Client: The target is a Streptomyces killer toxin-like beta/gamma crystallin domain-containing protein from Actinomycetes, possibly just one domain of it. The site spans several strands and neighboring loops, and the binder is an antibody Fv.

Target: MVLSALTTLAAAASLTVATTPQASAITQVTCGVRDDFALVYGHRLSDGDVDASYCWANAGETTWSGGYGLGWMHQLSSGNNVVQWHGDGRWQPDTPIAKWTIYSFPSFPGGVRIDGIKIY

Starting design: VH: QVQLQQSGPRLVRPSQTLSLTCAISGDSNSTIIDIKNWIRQSPSRGLEWLGYTAYWDSLYNDYAVSVKSRITVNPDTSRNQFTLQLNSVTPEDTALYYCARRDLFNPKDYWGQGTLVTVSS VL: QSALTQPASVSGSPGQSITISCTGTSSDIGDHDVVSWYQQHPDKAPKVLLYYVSNRASGVSSRFSGSKSGNTASLTISGLQAEDQADYHCSSSESNGKLVFGGGTKLTVL

A model of the two together, with the target as the first chain:
Amino acid sequence: MVLSALTTLAAAASLTVATTPQASAITQVTCGVRDDFALVYGHRLSDGDVDASYCWANAGETTWSGGYGLGWMHQLSSGNNVVQWHGDGRWQPDTPIAKWTIYSFPSFPGGVRIDGIKIY
Amino acid sequence: QVQLQQSGPRLVRPSQTLSLTCAISGDSNSTIIDIKNWIRQSPSRGLEWLGYTAYWDSLYNDYAVSVKSRITVNPDTSRNQFTLQLNSVTPEDTALYYCARRDLFNPKDYWGQGTLVTVSS
Amino acid sequence: QSALTQPASVSGSPGQSITISCTGTSSDIGDHDVVSWYQQHPDKAPKVLLYYVSNRASGVSSRFSGSKSGNTASLTISGLQAEDQADYHCSSSESNGKLVFGGGTKLTVL
Repeated sequence: MVLSALTTLAAAASLTVATTPQASAITQVTCGVRDDFALVYGHRLSDGDVDASYCWANAGETTWSGGYGLGWMHQLSSGNNVVQWHGDGRWQPDTPIAKWTIYSFPSFPGGVRIDGIKIY
Repeated sequence: QVQLQQSGPRLVRPSQTLSLTCAISGDSNSTIIDIKNWIRQSPSRGLEWLGYTAYWDSLYNDYAVSVKSRITVNPDTSRNQFTLQLNSVTPEDTALYYCARRDLFNPKDYWGQGTLVTVSS
Repeated sequence: QSALTQPASVSGSPGQSITISCTGTSSDIGDHDVVSWYQQHPDKAPKVLLYYVSNRASGVSSRFSGSKSGNTASLTISGLQAEDQADYHCSSSESNGKLVFGGGTKLTVL
């Protein structure tokens, strides 16, 4: 009946307002020759994998469960981000890593455990 | 220990192409972002970055605006080398040319010995 | 893109401290902490001293220190020694890895 047309107009107005506030979520990105991403240099849990670099952009947090993903970190660069990493069951360090900071782990030649990254 | 050895001509005539080679020895996999640069130095301009070739997850190149139309920097991974080609040179290209390898996040910079290139007729 | 500004020369006596400035824009230095310092002796290639404003490269004496305030980075050499007589260059790295150098500073040890 004719009453269905009025409901359609109200829905169209609501959809227009709902599309405005969309922030990008934390995303793994291609590192490129860039120093402004959050970067982890490390290797997978499995033996024999070569070290590689992994980069993230945008605020948020992401974790990855066991298996074949990045498991050991040799170096973290925060770039233009405030970051923490997850490893050994906790987010660390307690005070998030400031922008433009490099963390390395020379006392741990095999790296430190990592299974998550958080960008503030 | 990483070492960079340069080779190439020291005298080039105007309008010709300047070609230099940088050979890398003692390389290791400790570099996070491997940037292979060409830099030149003259009394009038000081140190001037010219361009790079870099490998990350693919091959990247970038060049200084002042030479962008005339320059190419190429890797030669089979010989562990990289090259500079600068076309259409003029006497203003006379300089001491360096190759350099740096990690963007761990600047153990390694520089070649330098090659003084003179451009004159 | 933009050149970084350094004094052409500075001088000091043995045992003193000296500071070399490097001034750029907010995009070169002010908002970006990727500033490096190089030492260059005659007939030698430049050698990195500091990176990320204040981090010393391996084997560099603690007499060399760096700081940044606003659009100006500074290299300080304490306990000046004769072998410190050299040219000093600053650089900034853009986020895409492109380099910009300062004009260089000649340090004379009196």

Consultant: All structures and binding effects here come from computation rather than measurement. Numbering is sequential along each chain. Each variant is built on and compared with the reference, the best design so far.

Client: What do heavy A54I in CDR-H2 and light Y52W in CDR-L2 do?

Consultant: The pair is predicted to be harmful. Heavy Ala54 grazes target Val33, while light Tyr52 rests against target Trp100 and Ile102. The variant cannot be placed reliably. Both side chains grow, so crowding is plausible, but neither edit can be singled out.

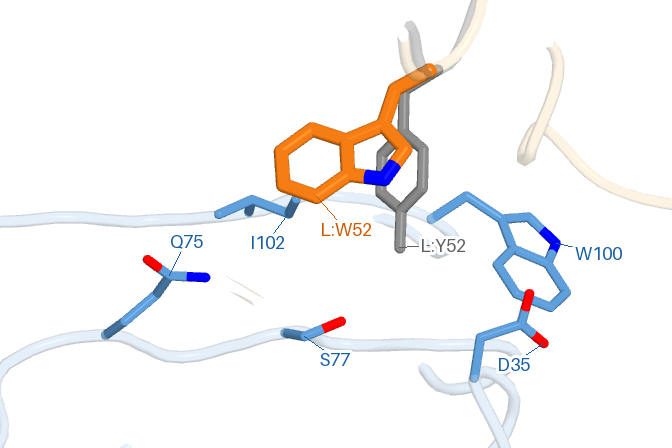
Light Y52W is overlaid on the reference pose, with the old side chain gray, the new one orange, and target residues including Asp35, Trp100 and Ile102 blue. Each close-up shows one of several predicted models, with close polar atoms joined by dashes; the description keeps to bonds found in a majority of the models.

Client: And heavy F105N, in CDR-H3?

Consultant: This variant is predicted to bind worse, so the start remains the reference. Heavy Phe105 lies against target Asp35, Leu39 and Ser77. With asparagine, no dependable pose emerges; a small amide probably cannot replace the ring's nonpolar surface.

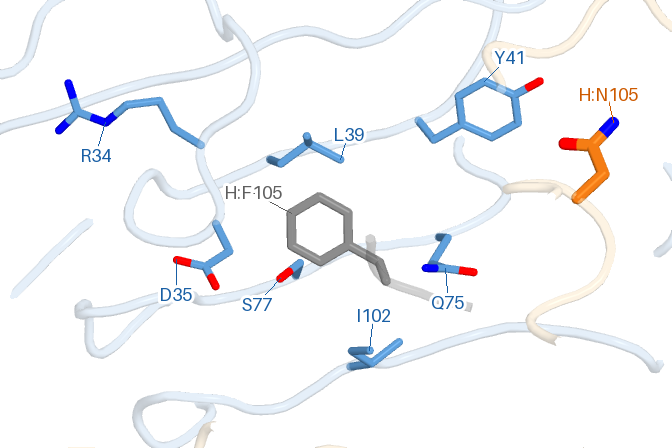
Heavy F105N is overlaid on the reference pose near target Asp35, Leu39 and Ser77.

Client: What about light V34G in CDR-L1 with light S95G in CDR-L3?

Consultant: The predicted effect is strongly positive, and this becomes the reference. Light Val34 touches target Trp100, whereas its replacement has no lasting contact. Light Ser95 shares a backbone hydrogen bond with target Asp35 and touches Asp36; glycine there only brushes target Arg34. Elsewhere, light Tyr52 gains a hydrogen bond to target Asp35, and heavy Phe105 reaches target Ile102. Less bulk or more flexibility may let these aromatics settle, though this comparison cannot separate the edits.

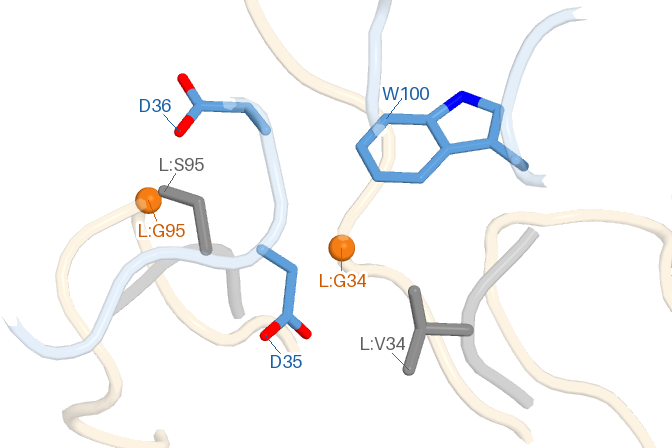
Light S95G and V34G are shown with target Asp35, Asp36 and Trp100.

Client: How does heavy F105N fare on this reference?

Consultant: It is predicted to be severely deleterious. Heavy Phe105 now sits across the target's strands, contacting Leu39, Tyr41, Gln75, Leu76, Ser77 and Ile102. Asparagine leaves the binding pose uncertain. The larger penalty fits a ring that is now more fully enclosed.

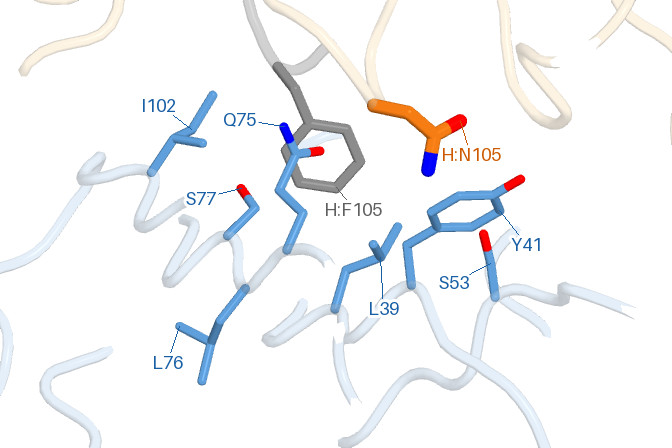
Heavy F105N appears among target Leu39, Tyr41, Gln75, Ser77 and Ile102.

Client: What happens with heavy N29I and I33V, both in CDR-H1?

Consultant: Together they are predicted to be beneficial, and both are carried forward. Neither residue at heavy position 29 steadily contacts the target, and valine at heavy position 33 leans on target Tyr41 as isoleucine does. Meanwhile, heavy Trp56 trades target Cys31 for Arg34, Asp35 and Leu39. The benefit may be indirect, since the edited residues' own contacts do not explain it.

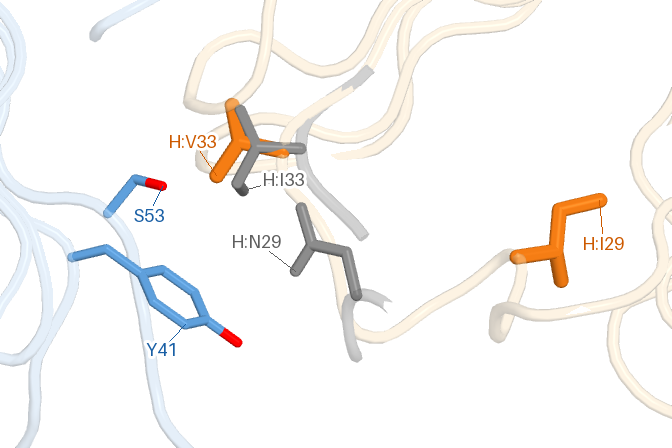
Heavy I33V and N29I are shown with target Tyr41 and Ser53.

Client: How about heavy D57L in CDR-H2 with light G95Y?

Consultant: That combination is computed to be highly unfavorable. Heavy Asp57 touches target Thr30, Cys31 and Ser53 and hydrogen-bonds to the target backbone at Cys31 and Gly32. Light Gly95 just skims target Arg34. The variant has no trustworthy pose. Leucine's side chain cannot accept hydrogen bonds, and tyrosine may crowd CDR-L3, so either could be responsible.

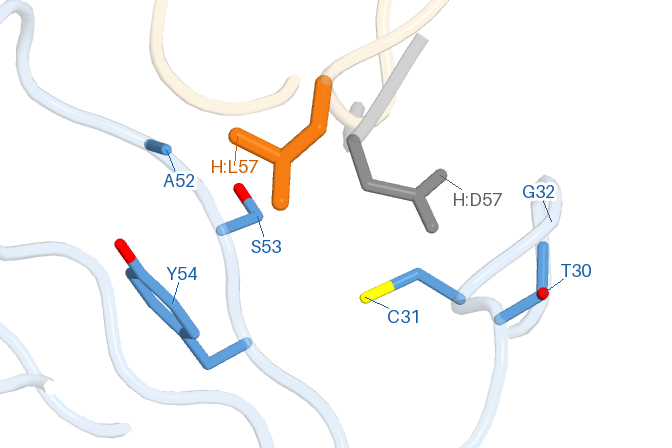
Heavy D57L is overlaid on the reference pose beside target Thr30, Cys31, Gly32 and Ser53.

Client: And heavy Y60S, also in CDR-H2?

Consultant: It is predicted to bind far worse. Heavy Tyr60 covers target Gly32 and Val33 and hydrogen-bonds to the Gly32 backbone. With serine, the complex cannot be modelled confidently. Serine keeps a hydroxyl, but probably lacks the reach and flat surface to engage this loop.

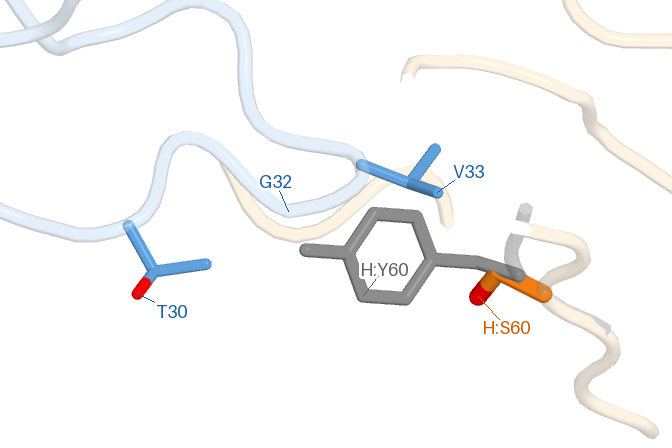
Heavy Y60S is shown with target Thr30, Gly32 and Val33.

Client: What does light G34V, a return to the starting residue, do?

Consultant: It is predicted to be helpful and joins the reference. Where glycine makes no stable contact, valine presses against target Asp35 and Trp100, plausibly filling a gap. Heavy Arg102 also gains a salt bridge with target Asp35. This suggests that light S95G drives the gain from the glycine pair, although the heavy chain differs between the comparisons.

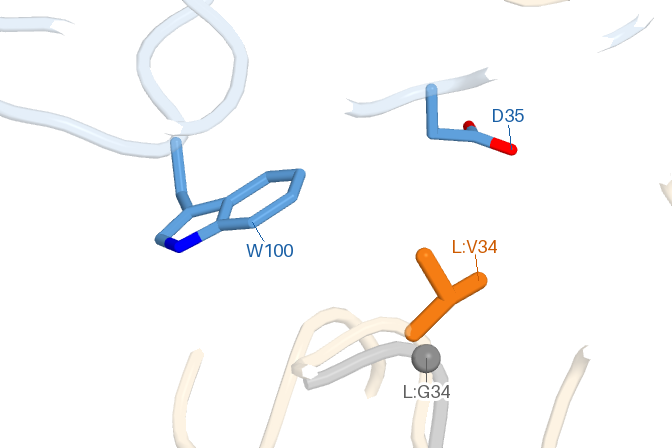
Light G34V appears beside target Asp35 and Trp100.

Client: What about light Y52F and N55F, both in CDR-L2?

Consultant: The predicted effect is negative. Phenylalanine at light position 52 keeps tyrosine's packing against target Asp35 and Trp100 but loses its hydrogen bond to Asp35. At light position 55, a hydrogen bond to the target Trp100 backbone gives way to packing on that residue. Nonpolar contact seems a poor exchange for these bonds, though their separate worth is unknown.

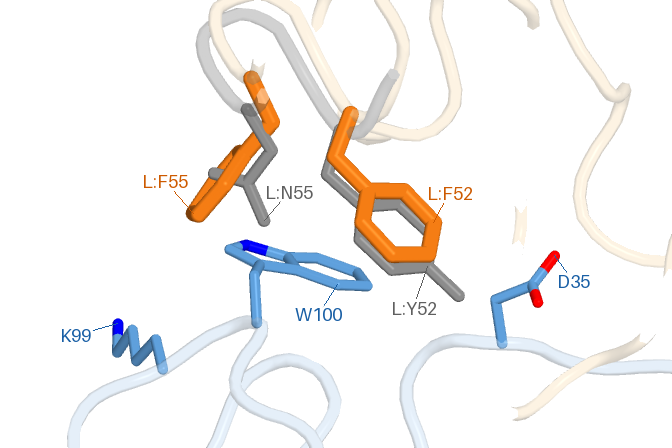
Light Y52F and N55F are shown with target Asp35, Lys99 and Trp100.

Client: How do heavy Y60I and light Y52L fare?

Consultant: They are predicted to be very harmful. Heavy Tyr60 bonds to the target backbone at Gly32 and covers Val33; light Tyr52 bonds to target Asp35 and meets Trp100. No reliable arrangement emerges for the variant. The replacements are hydrophobic but lack both ring and hydroxyl, which probably matters at one or both positions.

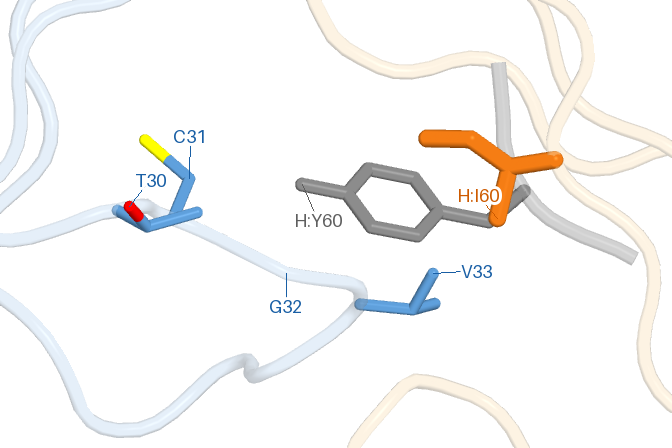
Heavy Y60I is overlaid on the reference pose near target Gly32 and Val33.

Client: And heavy W56L with heavy D57E, neighbors in CDR-H2?

Consultant: This variant is computed to be unfavorable. Glutamate preserves aspartate's packing on target Thr30 and Cys31 and its bonds to the target backbone. Leucine keeps heavy Trp56's backbone hydrogen bond to target Ser53 and its contact with target Val33, but exchanges target Arg34, Asp35 and Leu39 for Cys31 and Gly32. Heavy Leu104 also loses target Leu39 and Ser77, while heavy Pro107 picks up target Ile102. Reduced coverage around target Leu39 may explain the loss, but the longer glutamate could contribute.

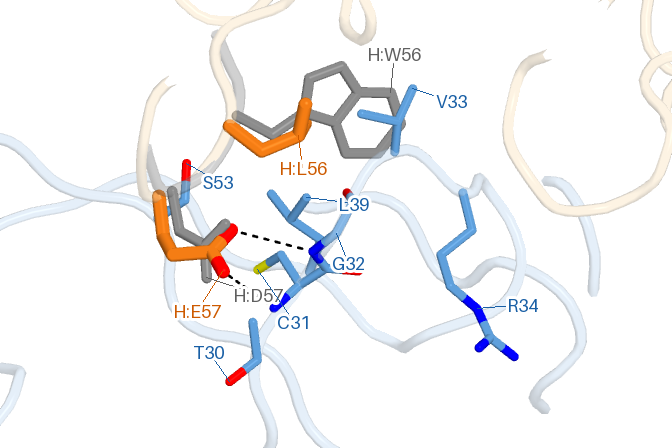
Heavy W56L and D57E appear with target Thr30 through Arg34, Leu39 and Ser53.

Client: What about heavy K36W in CDR-H1 with heavy W56N?

Consultant: The pair is predicted to be strongly deleterious. Heavy position 36 has no persistent target contact either way. Asparagine replaces heavy Trp56's broad packing and bond to target Ser53 with a hydrogen bond to the target Gly32 backbone. The pose shifts: the light chain gains contacts with target Asp35, Trp100 and Ile102, while heavy Val33 leaves target Tyr41, heavy Ala54 leaves target Val33, and heavy Asp57 loses its bond to target Cys31. Losing the indole may unseat the heavy chain, or bulk at heavy position 36 may distort it.

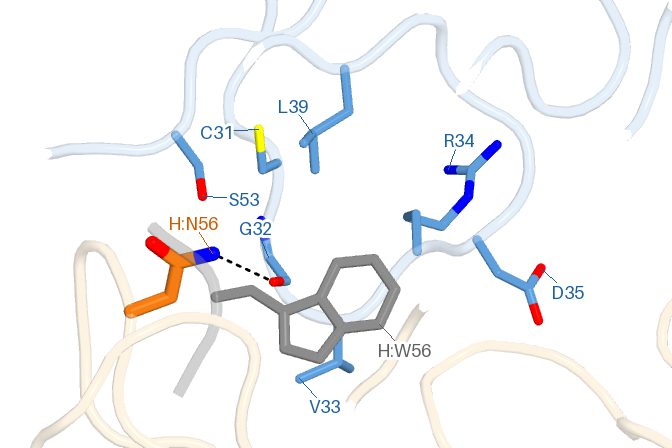
Heavy W56N is shown with target Cys31 through Asp35, Leu39 and Ser53.

Client: What happens with heavy D57T and light G95S?

Consultant: Predicted binding is much worse. Threonine only grazes target Cys31 and Ser53, without aspartate's bonds to the target backbone. Heavy Trp56 gains contact with target Gly32, but it and heavy Tyr60 lose their hydrogen bonds to the target. Light Ser95 brushes target Val33 and Arg34 just as glycine does. The disrupted CDR-H2 network is a likely cause, though serine may carry a cost these contacts do not show.

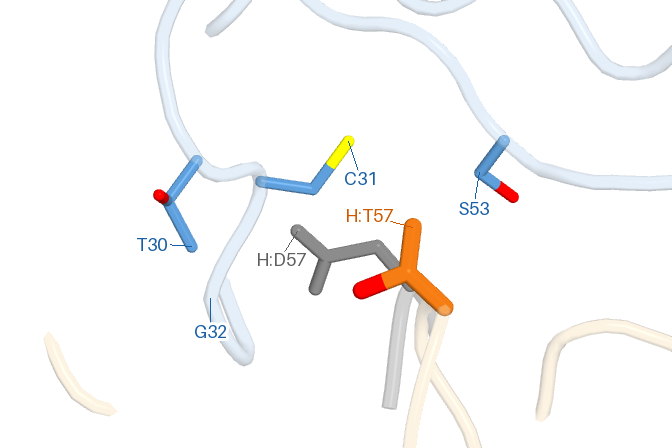
Heavy D57T appears beside target Thr30, Cys31, Gly32 and Ser53.

Client: And heavy Y52F in CDR-H2 with light G95W?

Consultant: The predicted effect is sharply negative. In the reference, heavy Tyr52 rests on target Val33, and light Gly95 skims target Val33 and Arg34. The variant's placement is unresolved. Tryptophan may not fit where glycine sits, but the missing hydroxyl could also matter.

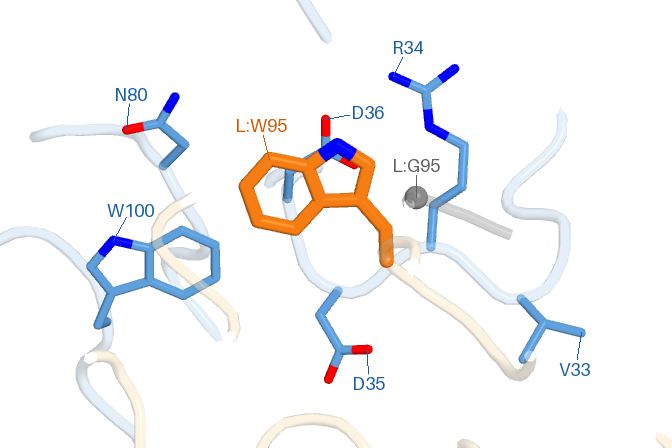
Light G95W is overlaid on the reference pose with target Val33 through Asp36, Asn80 and Trp100.

Client: Which design comes out best overall?

Consultant: The one carrying heavy N29I, heavy I33V and light S95G, with light Val34 as in the start. It is predicted to bind far better than the starting design, and its interface is modelled confidently.

Final design: VH: QVQLQQSGPRLVRPSQTLSLTCAISGDSISTIVDIKNWIRQSPSRGLEWLGYTAYWDSLYNDYAVSVKSRITVNPDTSRNQFTLQLNSVTPEDTALYYCARRDLFNPKDYWGQGTLVTVSS VL: QSALTQPASVSGSPGQSITISCTGTSSDIGDHDVVSWYQQHPDKAPKVLLYYVSNRASGVSSRFSGSKSGNTASLTISGLQAEDQADYHCSSSEGNGKLVFGGGTKLTVL

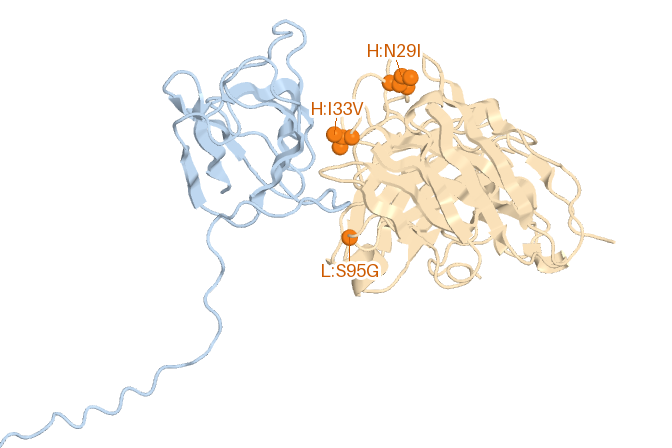
The final complex shows the target in pale blue and the binder in pale orange, with side chains that differ from the start as orange spheres.

Client: What does this target want from a binder?

Consultant: The predictions favor large aromatics over its strands and adjoining loop: heavy Phe105 among target Leu39, Tyr41 and Ile102, and heavy Trp56 stretching from target Val33 to Leu39. Along the target backbone at Cys31 and Gly32, they favor hydrogen bonds from heavy Asp57 and Tyr60. Around target Asp35 and Trp100, they favor compact packing from light Val34, hydrogen bonds from light Tyr52 and Asn55, and a positive charge from heavy Arg102.

Single edits support heavy Phe105, heavy Tyr60 and light Val34; the rest is inferred from paired edits or contacts. On that evidence, the predictions favor keeping glycine at light position 95, and argue against adding bulk there, shrinking the contacting aromatics, or replacing hydrogen-bonding side chains with purely nonpolar ones.